The target is HPT, a histidine phosphotransfer domain protein from Rhodobacterales: MIDWGRVSALREEVGREAFEEVVLMFLEETDETIRRLSAAPVAPLDEMLHFLKGSALNLGFRSVSRLCQEGERLAACGRGAEVELGVLVTSYRLARVEFLKGLERMEAG

The starting binder is a nanobody of 115 residues: QLQLVESGGGLVQAGGSMRLSCAASRNFDRDIVGWHRQAPGKQRELVAKIRFTETSYADSVKGRFTISRDNTKNTVYLQMNSLKVEDTAVYYCAAFDSRDGGLYWGQGTQVTVSS

Modelled complex:
Amino acid sequence: MIDWGRVSALREEVGREAFEEVVLMFLEETDETIRRLSAAPVAPLDEMLHFLKGSALNLGFRSVSRLCQEGERLAACGRGAEVELGVLVTSYRLARVEFLKGLERMEAG
Amino acid sequence: QLQLVESGGGLVQAGGSMRLSCAASRNFDRDIVGWHRQAPGKQRELVAKIRFTETSYADSVKGRFTISRDNTKNTVYLQMNSLKVEDTAVYYCAAFDSRDGGLYWGQGTQVTVSS
């Protein structure tokens, strides 16, 4: 679910002191995107999934990024109604919990 | 892809002022833009961040540094006042791209504050 190699690489890229703030920045934007996907659509679905795919990849949310990639393909082909948004939202929430727990272990180590 | 170019760095005496610029290769008005710095022997730290008109700052620079945006020039600025030797670092512009969710960096610009 989480690519911890990518998480560690992000920490090295931004520096340990900035890492928490950068993570919070990503999570604020991905949480908002998920909120919008869970409500009435207000922006093109393919654009929302494209953004979430890239930001999830940077957070190491591997399963979420893969679901976004498939959903993006469907939306771009006019098949947005086939996108399993409920599965995506659930996967994100599970990944978020796992990620924060794993970050606590990284911070303690 | 989004490209960022920093400018405005150089040598300045303590107590002085300097303005850094981050020019983007395209409109980035909706992106979150930040200034980071890396001092010799230290890890990179986030100094200032802007989203639309909302700004935030590291405690070490509050009241001395100001981040601002000029959307007509695709440019974000860092105004640095009351500079201290401790502000000596390479300063990097970073943008969190609102279109593709990527994090993009400039090449960095050196700021050296002499006593």
């Amino acid at each position: 679910m989480i690519d911890w190699g990518r998480v560690s690489a992000l920490r090295e890229e931004v520096g340990r002191e900035a890492f928490e703030e950068v993570v919070l920045m990503f999570l604020e934007e991905t949480d908002e995107t998920i909120r919008r996907l869970s409500a009435a659509p207000v922006a093109p679905l393919d654009e929302m999934l494209h953004f979430l795919k890239g930001s999830a990849l940077n957070l190491g949310f591997r399963s979420v990024s893969r679901l976004c990639q498939e959903g993006e393909r469907l939306a771009a082909c006019g098949r947005g109604a086939e996108v399993e948004l409920g599965v995506l939202v659930t996967s994100y929430r599970l990944a978020r919990v796992e990620f924060l727990k794993g970050l606590e272990r990284m911070e303690a180590g | 892809q989004l490209q960022l170019v920093e400018s405005g760095g150089g040598l300045v005496q303590a107590g002085g002022s300097m303005r850094l610029s981050c020019a983007a290769s395209r409109n980035f008005d909706r992106d979150i833009v930040g200034w980071h710095r890396q001092a010799p022997g230290k890890q990179r730290e986030l100094v200032a961040k802007i989203r639309f008109t909302e700004t935030s700052y590291a405690d070490s620079v509050k009241g001395r540094f100001t981040i601002s945006r000029d959307n007509t020039k695709n440019t974000v600025y860092l105004q640095m006042n009351s500079l201290k030797v401790e502000d000596t670092a390479v300063y990097y512009c970073a943008a969190f791209d609102s279109r593709d969710g990527g994090l993009y960096w400039g090449q960095g610009t050196q700021v050296t504050v002499s006593s």

The site is almost entirely helical. On the target, Met25, Phe26 and Phe51 offer a hydrophobic surface, accompanied by polar Ser55 and Asn58 and by acidic residues including Glu13, Glu17, Glu21 and Glu29. The binder meets it with all three CDR loops and part of its framework. Numbering runs sequentially along each chain and follows no antibody scheme. Nothing here is measured: structures and binding outcomes alike are computed predictions.

Each mutant is built on the running best, which at first is the starting design, and every swap is in the binder.

Problem. Is binding to the target preserved in the p.Leu103Gly mutant?

Solution. No, predicted binding is greatly reduced. Leu103, in CDR3, rests against target Phe26, and with glycine there the binder has no reliable placement. Removing the side chain probably costs hydrophobic contact and may also loosen the loop.

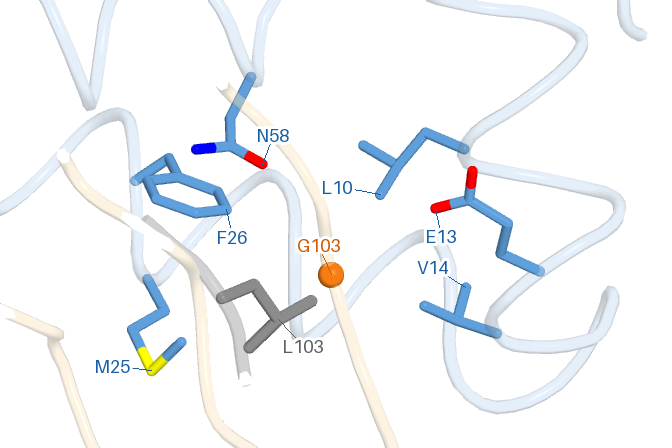
The p.Leu103Gly swap near target Met25 and Phe26, with the old side chain in gray, the new residue in orange and target residues in blue. Here and below, any dashes link polar atoms that lie close in one sampled model; the text follows the consensus of the predictions, so the two can differ.

Problem. Can you assess whether p.Gly101Met damages binding?

Solution. It does; predicted binding suffers badly. Gly101 in CDR3 hydrogen bonds through its backbone to target Asn58, whereas the mutant yields no convincing complex. The loop may need glycine's small size or unusual backbone angles to make that bond.

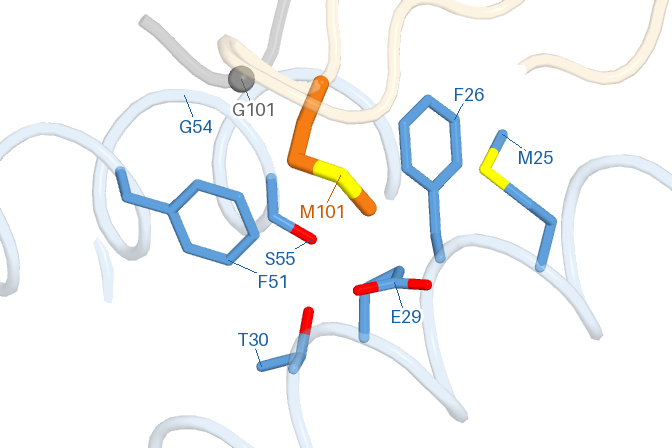
The p.Gly101Met swap, with target Phe26, Phe51, Gly54 and Ser55.

Problem. Compared with the running best, does p.Ser98Asn improve binding?

Solution. No, modelled binding declines sharply. Ser98 in CDR3 only grazes target Phe51, yet asparagine leaves the binder's position uncertain. So light a contact does not explain so large a loss.

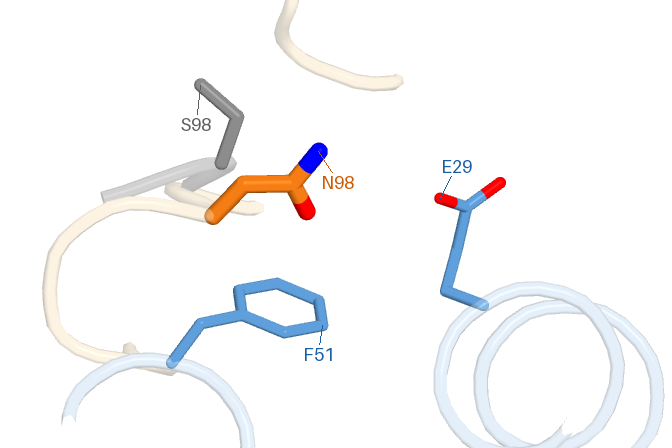
The p.Ser98Asn mutant laid onto the earlier design's pose, beside target Glu29 and Phe51.

Problem. Does p.Lys49Tyr strengthen binding to the target?

Solution. No, binding is predicted to get weaker. Lys49 in CDR2 forms a salt bridge with target Glu21. Tyrosine gives that up and lies against target Met25. On this acidic surface, the added packing seems a poor trade for a positive charge.

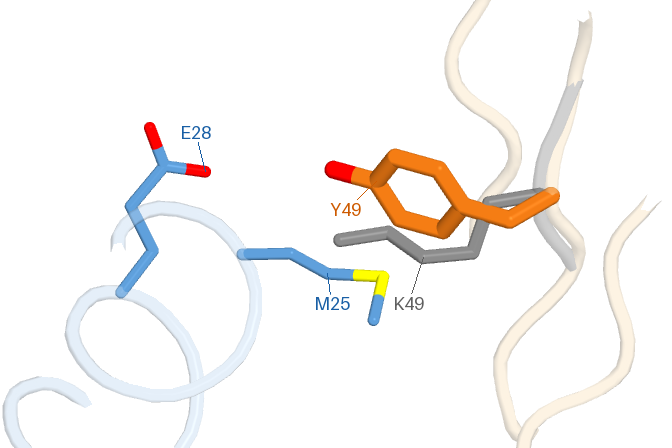
The p.Lys49Tyr swap near target Met25 and Glu28, with the old binder laid onto the new pose.

Problem. Good or bad for binding: p.Gly101His?

Solution. Very bad, by prediction. The backbone bond from CDR3 to target Asn58 gives way to a complex too uncertain to interpret. Histidine and methionine differ chemically but fare alike, which suggests that the trouble lies in losing glycine.

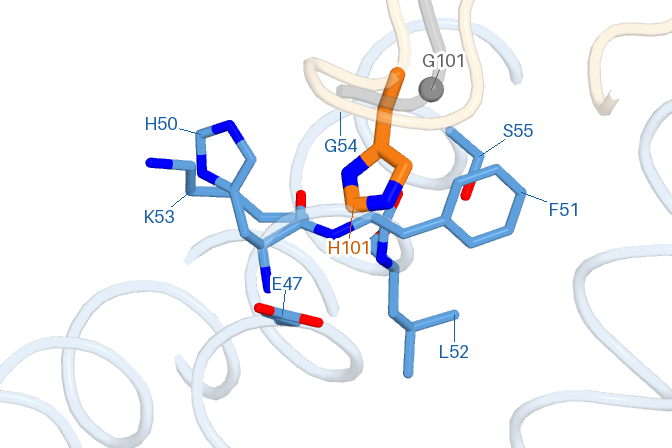
The p.Gly101His mutant laid onto the earlier design's pose, with target His50, Phe51, Gly54 and Ser55.

Problem. Is binding preserved in the p.Arg51Lys mutant?

Solution. Preserved and improved, in the prediction. This CDR2 position keeps its salt bridge with target Glu29, while binder Arg44 loses its contact with target Val14. Lysine's compact charged tip may fit better than arginine's broad one, though the contacts do not establish why. The mutant becomes the running best.

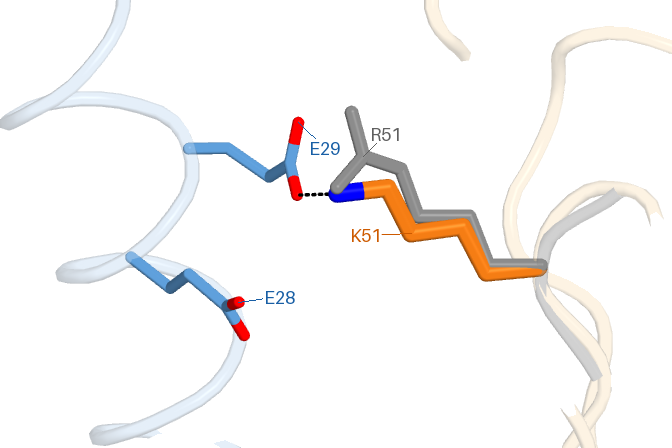
The p.Arg51Lys swap beside target Glu28 and Glu29.

Problem. Can you assess whether p.Lys51Ile damages binding?

Solution. It does; computed binding suffers severely. Lysine pairs with target Glu29, but isoleucine is uncharged and branched, and no trustworthy pose emerges. Since arginine and lysine both support the complex, positive charge appears to be what this CDR2 position needs.

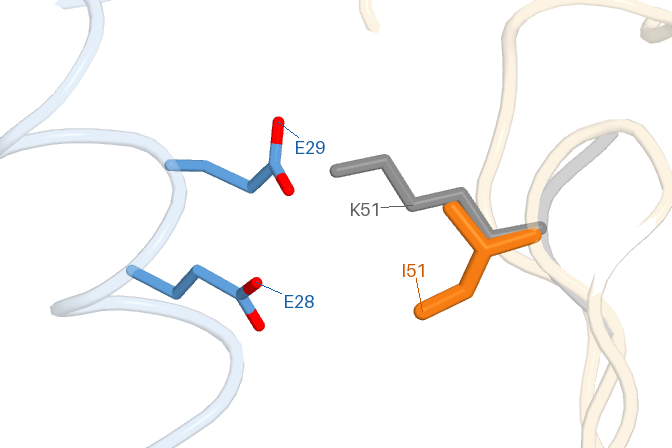
The p.Lys51Ile mutant laid onto the earlier design's pose, beside target Glu28 and Glu29.

Problem. Against the running best, does p.Phe96Leu improve binding?

Solution. No, predicted binding is on a par. Phe96 in CDR3 contacts target Met25, Phe26, Glu29, Phe51 and Ser55. Leucine no longer reaches Phe51 or Ser55 but keeps the rest, which apparently suffices in this setting. The running best retains phenylalanine.

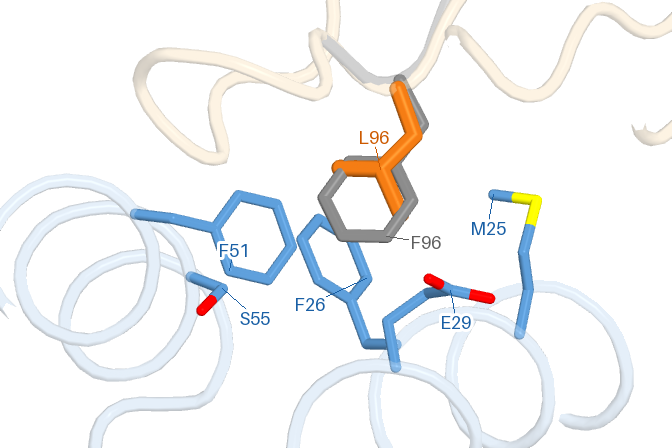
The p.Phe96Leu swap among target Met25, Phe26, Glu29, Phe51 and Ser55.

Problem. Does p.Gly102Asn strengthen binding?

Solution. Yes, it strengthens modelled binding. Gly102 in CDR3 merely brushes target Asn58, whereas asparagine hydrogen bonds to it. An amide can both donate and accept hydrogen bonds, so it plausibly suits this polar partner. Binder Arg44 also regains its contact with target Val14. The running best now carries p.Arg51Lys + p.Gly102Asn.

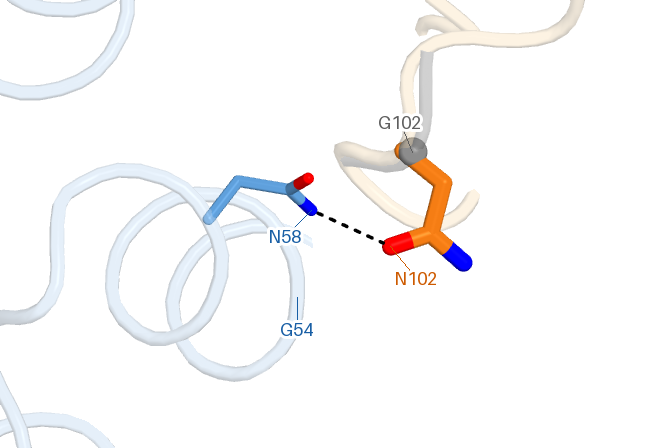
The p.Gly102Asn swap beside target Gly54 and Asn58.

Problem. Good or bad for binding: p.Leu103Phe?

Solution. Bad, and by a wide predicted margin. In the running best, Leu103 lightly touches target Glu13, Val14, Val22, Met25 and Phe26. Phenylalanine presses against Met25 and Phe26, but the backbone bond from binder Gly101 to target Asn58 disappears. The larger ring may gain its packing by pushing CDR3 out of place.

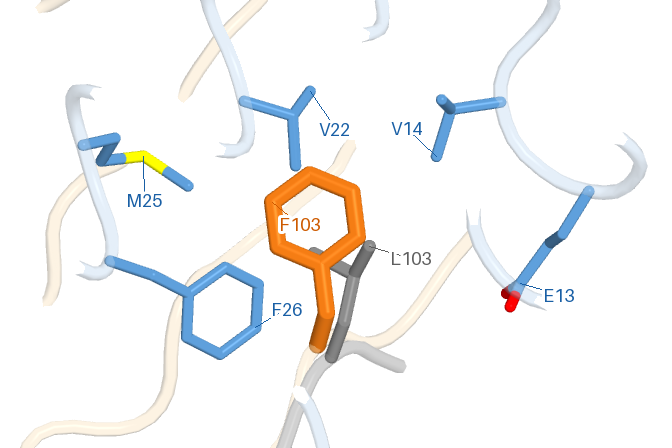
The p.Leu103Phe swap among target Glu13, Val14, Val22, Met25 and Phe26.

Problem. With Asn102 now in the binder, is binding preserved in the p.Phe96Leu mutant?

Solution. No, this time predicted binding is reduced. Leucine holds on to target Met25 and Phe26 but loses Glu29 as well as Phe51 and Ser55. Perhaps Asn102 seats the loop so that the ring's reach matters more. A swap that is neutral in one background need not stay neutral in another.

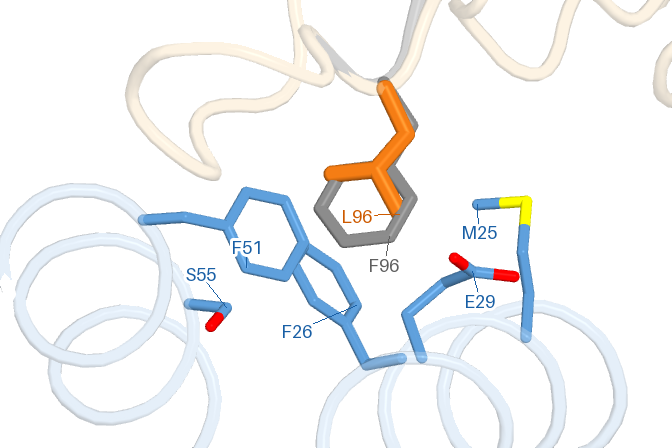
The p.Phe96Leu swap, with target Met25, Phe26, Glu29, Phe51 and Ser55.

Problem. Would you say that p.Ile32Val damages binding?

Solution. It does; binding is expected to suffer. Ile32 in CDR1 lies against target Met25 and Glu29. Valine, one carbon smaller, reaches only Met25, and binder Arg44 loses contact with target Val14. Isoleucine's extra length seems to fill useful space.

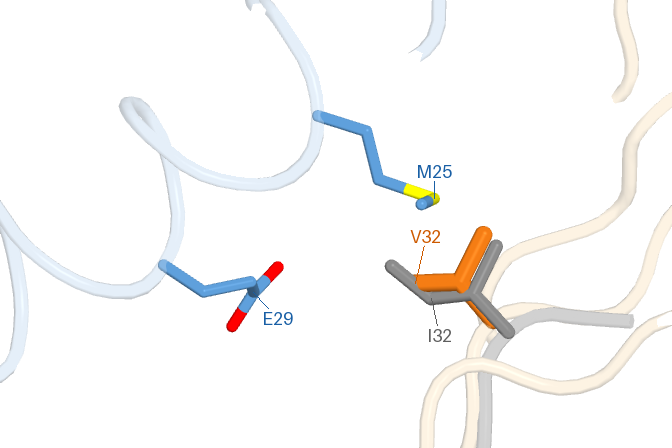
The p.Ile32Val swap beside target Met25 and Glu29.

Problem. Compared with the running best, does the p.Leu103Ile version bind better?

Solution. No, computed binding declines. Isoleucine replaces leucine's light, scattered contacts with firmer packing against target Phe26, but binder Phe96 loses touch with target Ser55. The two side chains are the same size, so branching closer to the backbone may be what disturbs CDR3.

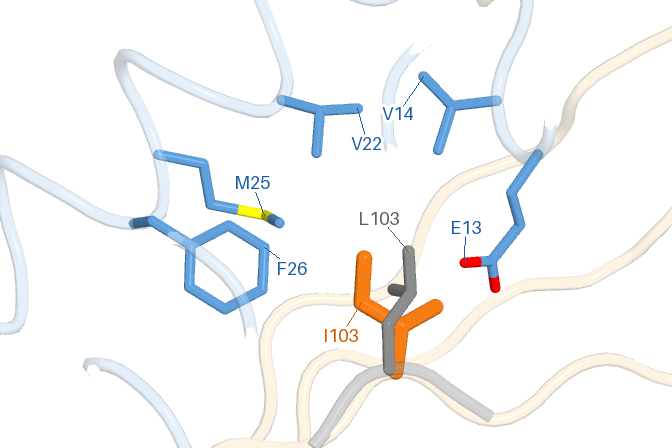
The p.Leu103Ile swap among target Val14, Val22, Met25 and Phe26.

Problem. Does p.Phe96Pro strengthen binding?

Solution. No, predicted binding gets far weaker. Phenylalanine spans the target surface from Met25 and Phe26 to Phe51, and with proline the binder finds no dependable seat. Proline removes the aromatic ring and constrains the CDR3 backbone, and either effect could contribute.

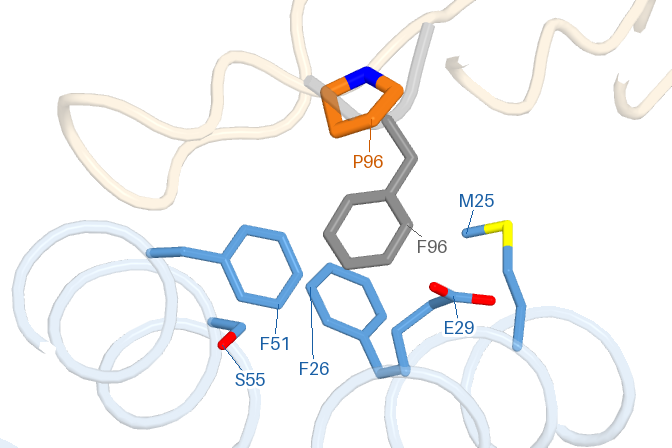
The p.Phe96Pro mutant laid onto the earlier design's pose, with target Met25, Phe26 and Phe51.

Problem. Good or bad for binding: p.Gly101Lys?

Solution. Very bad, as modelled. In the running best, the Gly101 backbone hydrogen bonds both to target Asn58 and to the backbone of target Ser55. With lysine, no credible arrangement is found. Such a close approach probably leaves little room for a side chain, consistent with the methionine and histidine results.

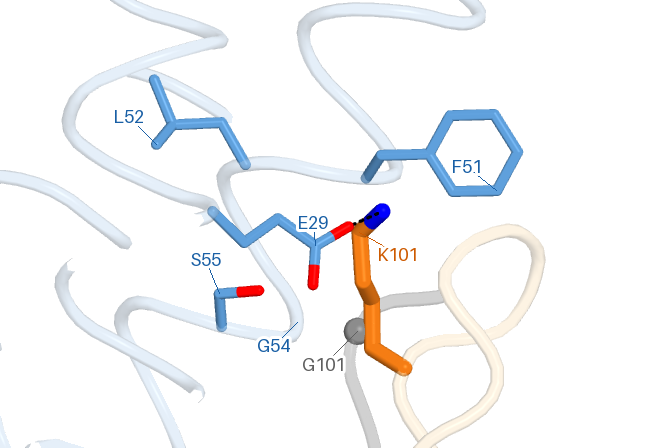
The p.Gly101Lys swap near target Glu29, Phe51, Gly54 and Ser55.

Problem. Is binding preserved in the p.Glu54Arg mutant?

Solution. Preserved and improved, according to the prediction. Neither residue at this CDR2 position makes a lasting contact with the target, so contacts do not explain the gain. One possibility is that turning a negative charge positive helps at long range against an acidic site. The swap joins p.Arg51Lys + p.Gly102Asn in the running best.

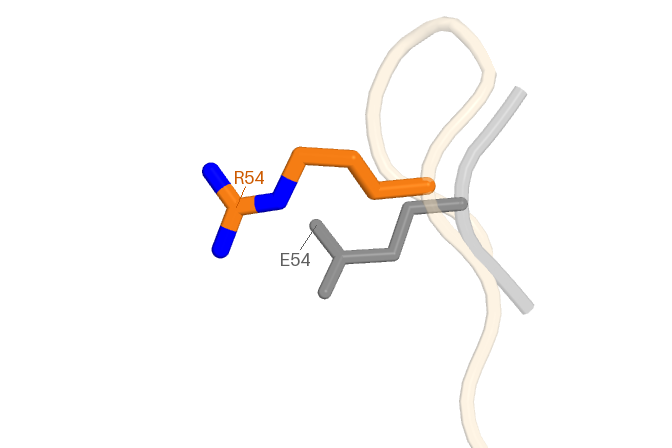
The p.Glu54Arg swap, with no target residue close enough to be drawn.

Problem. Can you assess whether p.Asp97Tyr damages binding?

Solution. It does; modelled binding suffers. At this CDR3 position, aspartate and tyrosine both just skim target Phe51, leaving the loss unexplained by contacts. Removing a negative charge from the binder is evidently no guarantee of a gain.

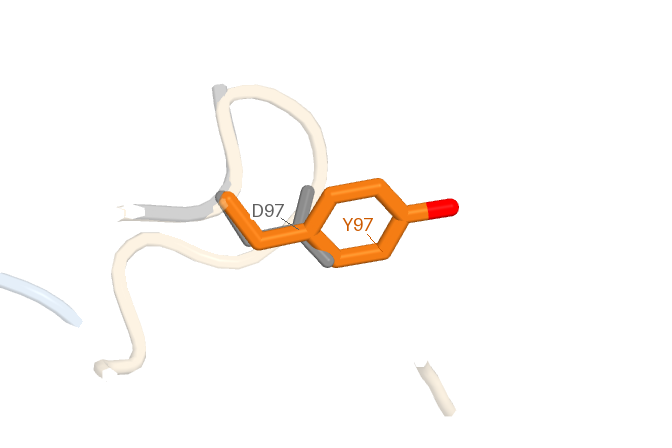
The p.Asp97Tyr swap, with no target residue near enough to appear.

Problem. Relative to the running best, does p.Phe96Asn improve binding?

Solution. No, predicted binding declines steeply. The ring's broad contact around target Met25, Phe26 and Phe51 gives way to an unsettled complex. A small polar amide is probably a poor match for that greasy patch, where hydrophobic leucine does much less harm.

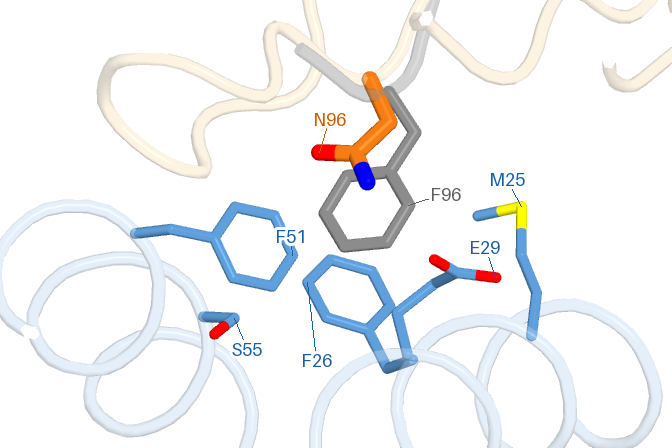
The p.Phe96Asn mutant laid onto the earlier design's pose, with target Met25, Phe26 and Phe51.

Problem. Does p.Asp100Leu strengthen binding?

Solution. No, binding is predicted to get much weaker. Asp100 in CDR3 makes only glancing contact with target His50, Phe51, Gly54 and Ser55, yet the leucine mutant cannot be placed with confidence. Those contacts hardly account for the loss; aspartate may instead help shape the loop beside binder Gly101.

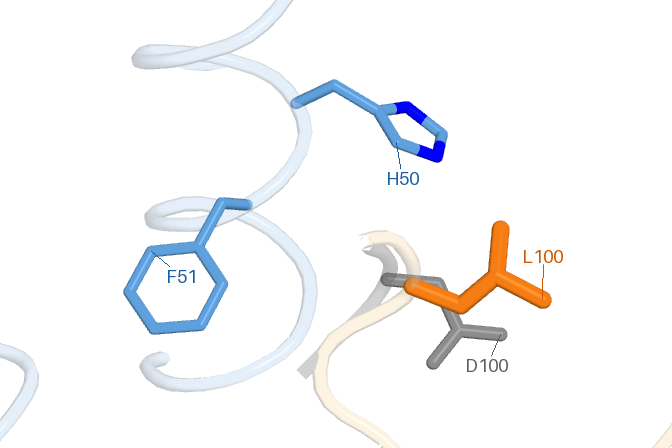
The p.Asp100Leu swap beside target His50 and Phe51.

The best design overall is p.Arg51Lys + p.Glu54Arg + p.Gly102Asn. Its predicted binding is far better than that of the starting design, and its interface is modelled with confidence.

Its sequence is: QLQLVESGGGLVQAGGSMRLSCAASRNFDRDIVGWHRQAPGKQRELVAKIKFTRTSYADSVKGRFTISRDNTKNTVYLQMNSLKVEDTAVYYCAAFDSRDGNLYWGQGTQVTVSS

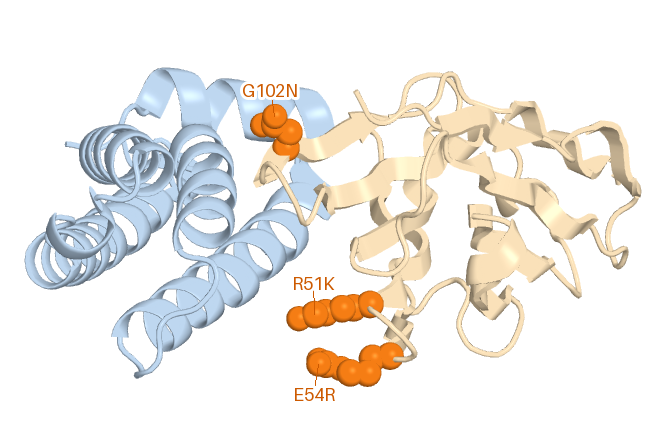
The whole final complex, with the target in pale blue, the binder in pale orange and the side chains of p.Arg51Lys + p.Glu54Arg + p.Gly102Asn as orange spheres.

What, then, does this target want from a binder? The predictions favor well-fitted hydrophobic side chains over target Met25 and Phe26. In the binder, that means an aromatic ring at 96, isoleucine over valine at 32, and leucine at 103, where smaller, larger and differently branched residues all do worse.

Around that patch, they favor positive charge: binder Lys49 against target Glu21, binder Lys51 against target Glu29, and binder Arg54 without steady contact. Target Asn58 is best met by hydrogen bonds from the backbone of binder Gly101 and from binder Asn102. The framework also takes part, with Gln43 on target Arg16, Leu46 on target Glu21, and Trp105 on target Glu13 and Val14. No mutant tests those positions, or the like-charge approach of binder Glu45 to target Glu17.

The predictions argue against giving up either salt bridge, adding bulk at binder position 101, or putting proline or a small polar residue at 96. They also counsel care with binder Asp97, Ser98 and Asp100, where every swap tried lowers predicted binding even though these residues scarcely touch the target.